# Designing a minibinder for a single-stranded DNA-binding protein

The target is the single-stranded DNA-binding protein from Thermoleophilia.

Target sequence: MSTSGPAVNSITLVGHLTSDPVLRNLQDGRSVCDMRLAVNDPRDQPPLYIDVATFGASAEACAKYLAKGRQIAVTGRLLYREWEADDGTRRSKHQVVGRVRFGARPDDAGQPADTEQPAESESEVEAF

Starting binder sequence: RLFFEDFDGEDAISGALYYAYQLQENNEKVTESEIEEIYQLLRAKNIDENTIQKIVAEFRKLLQ

The predicted pose of the binder on its target:
Amino acid sequence: MSTSGPAVNSITLVGHLTSDPVLRNLQDGRSVCDMRLAVNDPRDQPPLYIDVATFGASAEACAKYLAKGRQIAVTGRLLYREWEADDGTRRSKHQVVGRVRFGARPDDAGQPADTEQPAESESEVEAF
Amino acid sequence: RLFFEDFDGEDAISGALYYAYQLQENNEKVTESEIEEIYQLLRAKNIDENTIQKIVAEFRKLLQ
């Protein structure tokens, strides 16, 4: 019935946030953070744009410390969904769900956007 | 395959609830069979029955 055999779904991307992260509370109060990432490989045009989500302490840290323009690395799974909208048109979305590491700040020589990730829940978030 | 199949513990719970949220955002519905698959997946991860039932209740709001 279904497709068989082994499959691998693993993706690692480094890019910059195109907007401020959006923290959401799921029904039971657990956190998810939605972000959008631009990955600009000079050899590839236009840049890759992809939605990213992360959960729990990672989500709270992303919402607290990241902002538009910040560099992040994400490691996770690439997801694809299709659905039919109410008007009968087919819609689709690609998204990465995974873990996030913070990258270089927009102003590394001057005033960092977040002071080196203060010693709060950083176990899942680190500079790279 | 459900994207949170390989997640563990709290991440699997978060993944399941996020999936329900996404379905609601897209005005998608589920079938009883899909809910049963989610239930069995969560059982296999040793998530307690009370937590599973709360998750399943979210998906039951989306029944066709």

All structures and effects on binding here are a model's predictions, not measurements.

## Helix 1 and its flanking loops

The first variant, N26D, ranks far lower than the starting design. Binder Asn26 rests against target Trp83, and with aspartate there the model cannot place the binder reliably. The two side chains are similar in size, so the added charge is a possible cause. The starting sequence remains the working design.

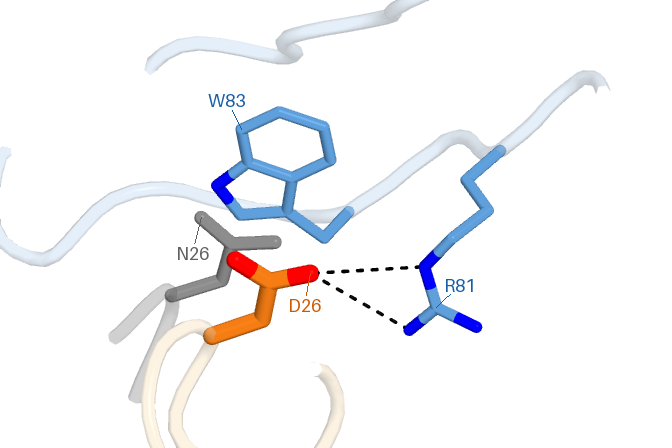
N26D beside target Arg81 and Trp83, with the old side chain gray, the new one orange and target residues blue. Each close-up shows one of several predicted models, with close polar atoms joined by dashes; the text follows the consensus of the predictions, so the two can differ.

I13E/Y18Q/N26W is predicted to weaken binding. Binder Tyr18 lies among target Leu26, Val32, Ala53 and Phe55 and hydrogen-bonds to Asp34 and Gln95. The variant docks differently: its Gln18 meets target Thr54, Phe55 and Gly98, position 13 leaves target Arg30, and position 26 trades target Trp83 for Leu79 and Arg81. Removing a ring from a hydrophobic patch could explain the loss, though all three changes may contribute.

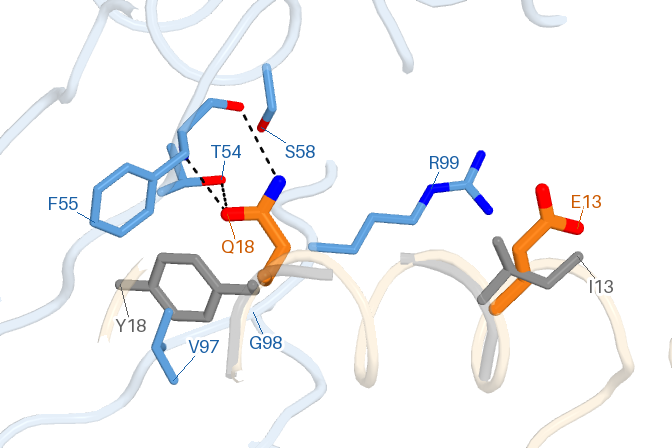
Y18Q and I13E, with the old binder laid onto the new pose, near target Thr54, Phe55 and Gly98.

D6T/E10S/G15E underperforms badly in silico. It removes the acids behind two salt bridges, binder Asp6 to target Arg77 and binder Glu10 to target Arg30, and puts a charge where binder Gly15 grazes target Phe55. No dependable structure emerges to show which matters most.

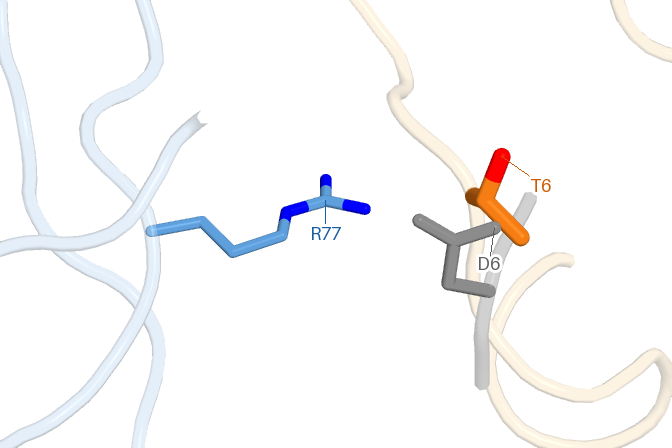
D6T beside target Arg77.

N46G leaves the ranking about where it is. This binder loop position has no lasting contact with the target as either residue, and the change is not kept.

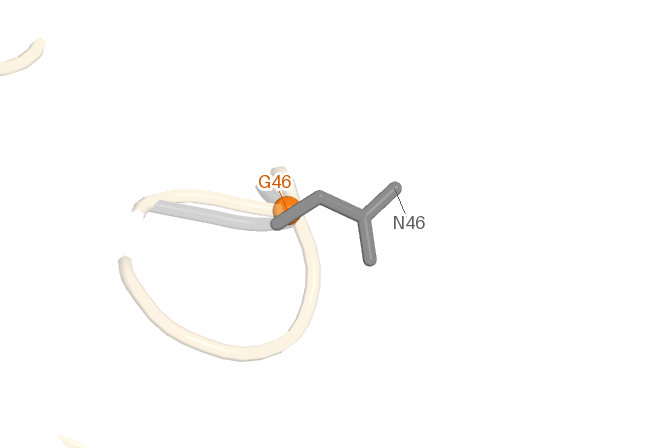
N46G, with no target residue close enough to draw.

S14R/L17M/E58F is far less likely to bind, by the model. In the working design, binder Ser14 sits against target Phe55, binder Leu17 against target Leu26 and Asp28, and binder Glu58 against target Gln27. A long, positive arginine may fit poorly in serine's place on this arginine-rich face, but the variant's placement is too uncertain to confirm that.

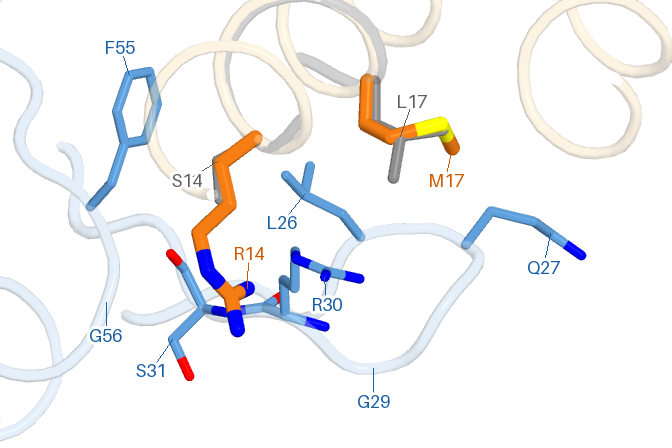
S14R and L17M, laid onto the earlier design's pose, near target Leu26, Arg30 and Phe55.

E10Y/N27H/E58H ranks far below the working design. Tyrosine cannot reproduce the salt bridge from binder Glu10 to target Arg30, and the histidines replace binder Asn27, which hydrogen-bonds to target Asp86, and binder Glu58, next to target Gln27. Losing two acids may hurt against a basic surface, although the model settles on no clear binding mode.

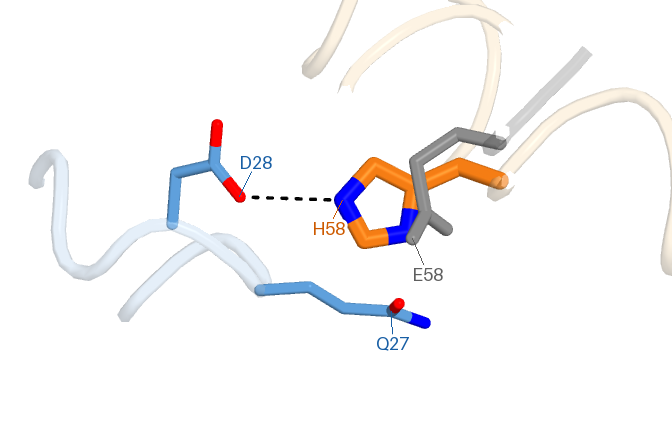
E58H beside target Gln27 and Asp28.

## The two ends of helix 1

Y21E/N26D/E28N is predicted to strengthen binding greatly, and it becomes the working design. Binder Glu21 forms a salt bridge with target Arg24, where tyrosine offers a hydrogen bond and packing. Binder Asp26 stays against target Trp83 and takes over the salt bridge to Arg81 from binder position 28, whose new asparagine hydrogen-bonds to the backbone of target Glu82. Elsewhere, binder Tyr18 gains target Val97, while the hydrogen bonds to target Asp34 and Asp86 disappear.

Recall that N26D alone ranks far lower. Perhaps an acid at 26 is useful only once the neighboring acid at 28 is gone, but Y21E could also account for the gain.

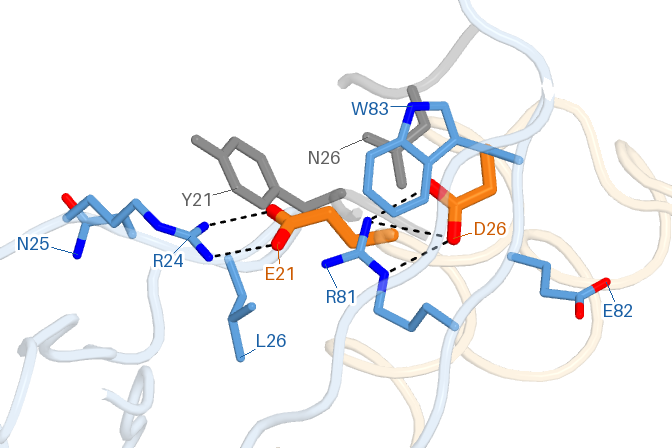
N26D and Y21E with target Arg24, Arg81 and Trp83.

G9P outperforms the new working design in silico and is carried forward. Neither residue at binder position 9 holds a contact with the target, yet binder Tyr18 and Tyr19 now both reach target Leu79. The effect is probably indirect: proline restricts the backbone and often suits the first turn of a helix.

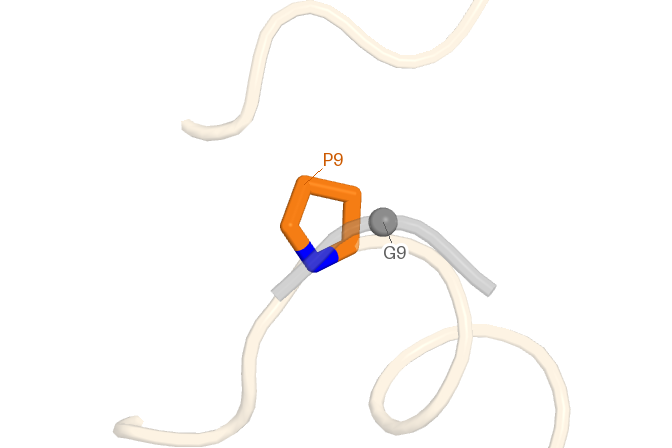
G9P, with no target residue within drawing range.

## Facing target Arg30, Arg77 and Arg99

E10R is predicted to destabilize the complex severely. The salt bridge from binder Glu10 to target Arg30 gives way to a glancing contact between like charges. Binder Asp8 and Asp11 also lose their salt bridges to target Arg99, and binder Tyr18 leaves target Leu79. One charge reversal seems to unsettle much of the interface.

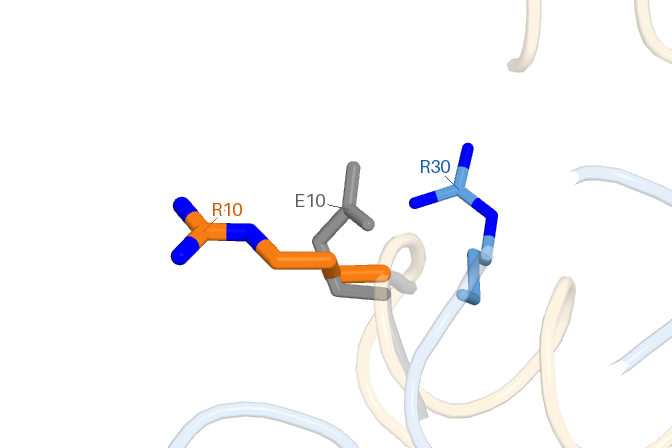
E10R beside target Arg30.

F7M/D11E/L23F ranks lower. Binder Phe7 lies against target Arg77 and Val97, whereas methionine only brushes Phe55 and Val97. Binder Glu11 keeps the charge of Asp11 but loses the salt bridge to target Arg99, which suggests that side-chain length matters too. Binder position 23 stays out of contact either way.

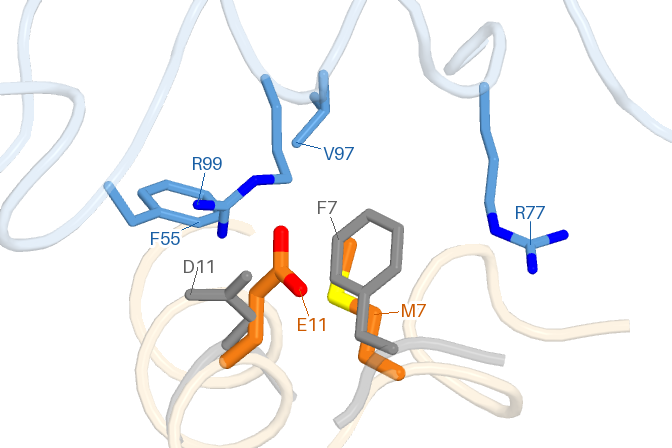
F7M and D11E with target Phe55, Arg77, Val97 and Arg99.

With R1M/D6E/E10Y, the model finds binding much less likely and offers no trustworthy complex. Binder Arg1 has no stable partner to lose. The other changes lengthen the acid paired with target Arg77 and remove the one paired with target Arg30.

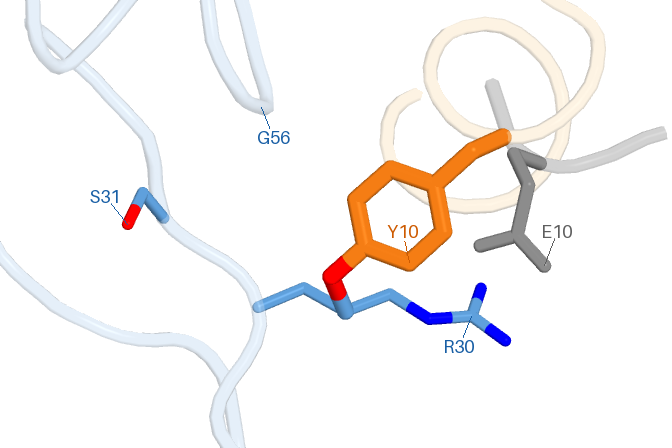
E10Y near target Arg30, Ser31 and Gly56.

R1M alone ranks level with the working design and is not adopted. Binder Met1 picks up contacts with target Ala7 and Asn9, to no evident benefit. The previous variant's drop therefore probably comes from D6E, E10Y or both.

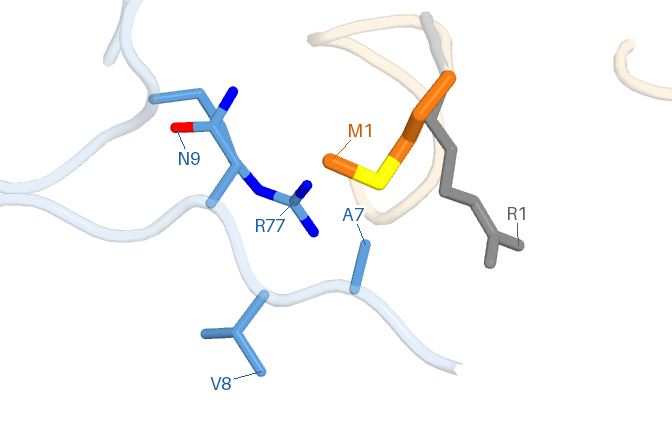
R1M with target Ala7, Val8, Asn9 and Arg77.

## The hydrophobic patch and its rim

F3W/Y19M/N28E underperforms in silico. Binder Trp3 covers target Leu79 and Val97 as Phe3 does, and its backbone hydrogen-bonds to target Arg77. However, binder Met19 loses tyrosine's contact with target Leu79, and binder Glu28 loses asparagine's bond to the target Glu82 backbone. Binder Phe7 and Tyr18 also slip off target Val97 and Leu79, respectively, so the cost may be spread over several sites.

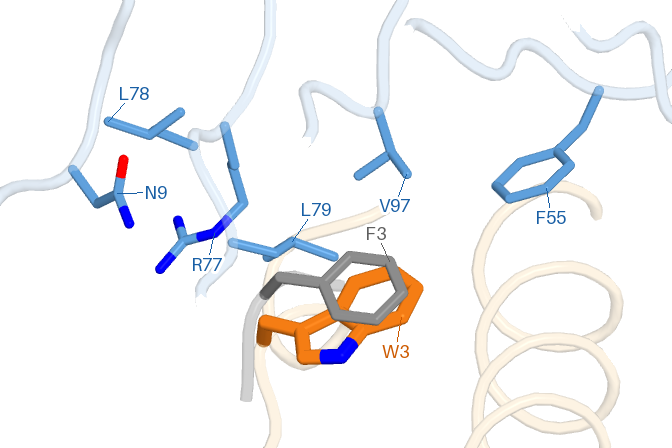
F3W near target Arg77, Leu79 and Val97.

For I13S, the prediction is weaker binding. Binder Ile13 leans on target Arg30, which the smaller serine hardly reaches, so nonpolar bulk against the arginine appears useful. Binder Tyr18 and Tyr19 both lose target Leu79, and a new salt bridge from binder Glu25 to target Arg81 does not make up the difference.

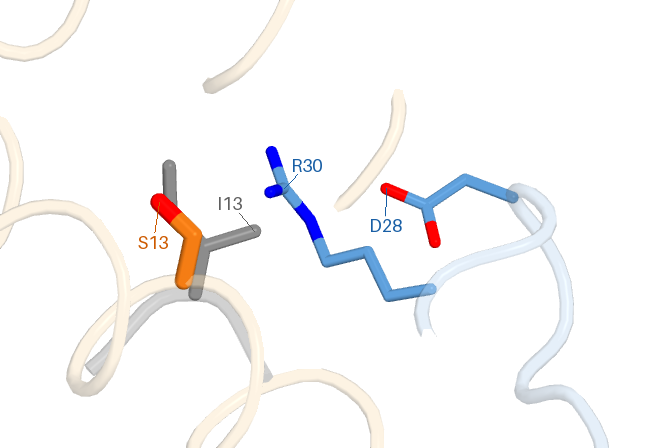
I13S beside target Asp28 and Arg30.

D6S/F7L/D26E ranks much lower. Binder Ser6 cannot keep the salt bridge to target Arg77, and binder Leu7 loses the contacts Phe7 makes with target Arg77 and Val97. Binder Tyr18 and Tyr19 lose packing too. Since binder Glu26 preserves the contacts with target Arg81 and Trp83, the two loop changes are the likelier cause.

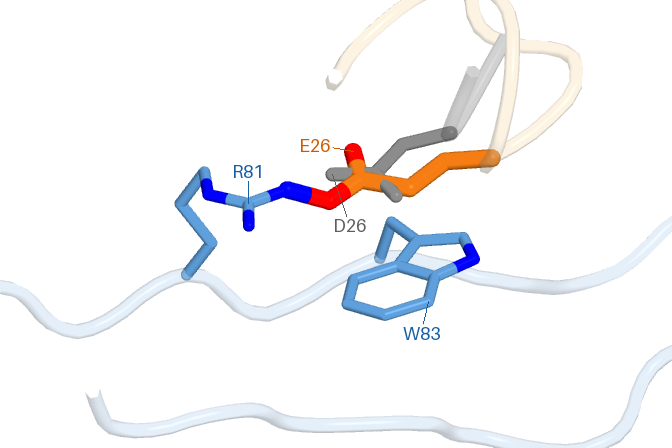
D26E with target Arg81 and Trp83.

Y18F/L23V/N28Q is predicted to destabilize the complex. Binder Phe18 retains most of the hydrophobic patch but loses target Leu79 and, lacking a hydroxyl, the hydrogen bond to target Gln95. The longer amide of binder Gln28 gives up the bond to the target Glu82 backbone, while binder position 23 still has no partner. Either missing hydrogen bond could contribute.

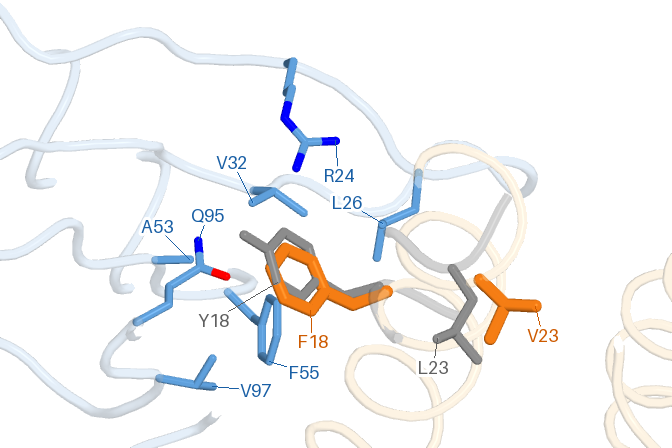
Y18F and L23V with target Leu26, Val32, Ala53, Phe55, Gln95 and Val97.

G15M/D26Y/E58S underperforms by a wide margin in silico. Binder Tyr26 still touches target Trp83 but forfeits the salt bridge to Arg81, and binder Ser58 hydrogen-bonds to target Gln27 in place of glutamate's packing. Binder Met15 reaches target Val97 as binder Phe3 and Phe7 lose it, hinting that bulk in glycine's place crowds them out.

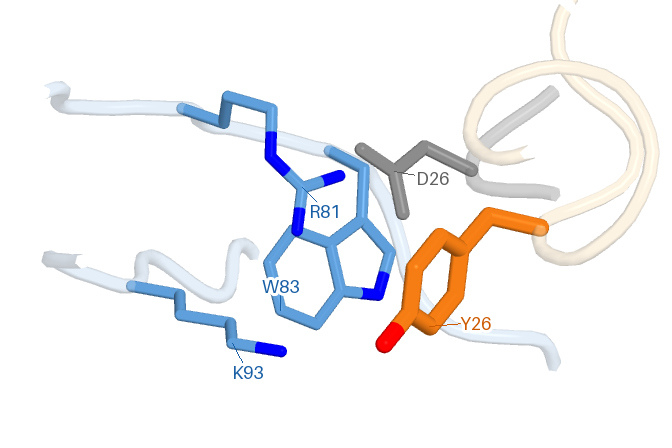
D26Y with target Arg81, Trp83 and Lys93.

## The interface as a whole

The best design carries G9P/Y21E/N26D/E28N and ranks far higher than the start, with a confidently predicted interface.

Final binder sequence: RLFFEDFDPEDAISGALYYAEQLQEDNNKVTESEIEEIYQLLRAKNIDENTIQKIVAEFRKLLQ

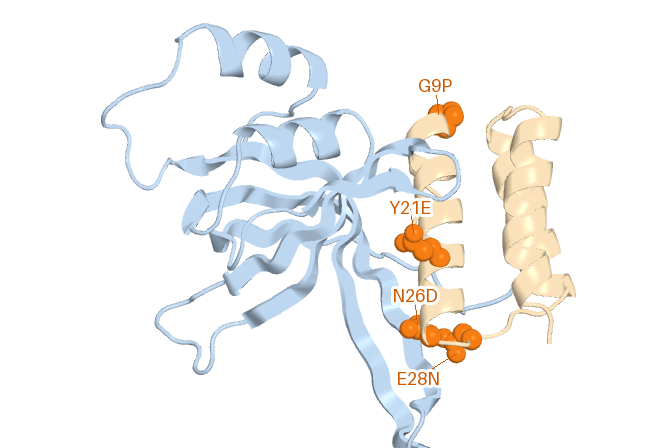
The final complex, with the target pale blue, the binder pale orange and the G9P/Y21E/N26D/E28N side chains as orange spheres.

The predictions favor a binder that meets this target's arginines with acids. Binder Asp6 pairs with target Arg77, Glu10 with target Arg30, Asp8 and Asp11 with target Arg99, Glu21 with target Arg24, and Asp26 with target Arg81. Asp26 is favored only in the company of Glu21 and Asn28, whose short amide bonds to the target backbone.

Between these charges, the predictions favor aromatic side chains. Binder Tyr18 fills the patch around target Val32 and Phe55 and hydrogen-bonds to target Gln95, while binder Phe3, Phe7 and Tyr19 together cover target Leu79 and Val97. A nonpolar Ile13 and a rigid Pro9 in the binder appear to support this arrangement.

By the model, the clearest things to avoid in the binder are a positive charge at 10, a small polar residue at 13 and N26D on its own. Evidence from combined changes, which is less certain, also argues against removing or lengthening the acids at 6 and 11, adding bulk at 14 or 15, and replacing Phe7, Tyr18 or Asn28.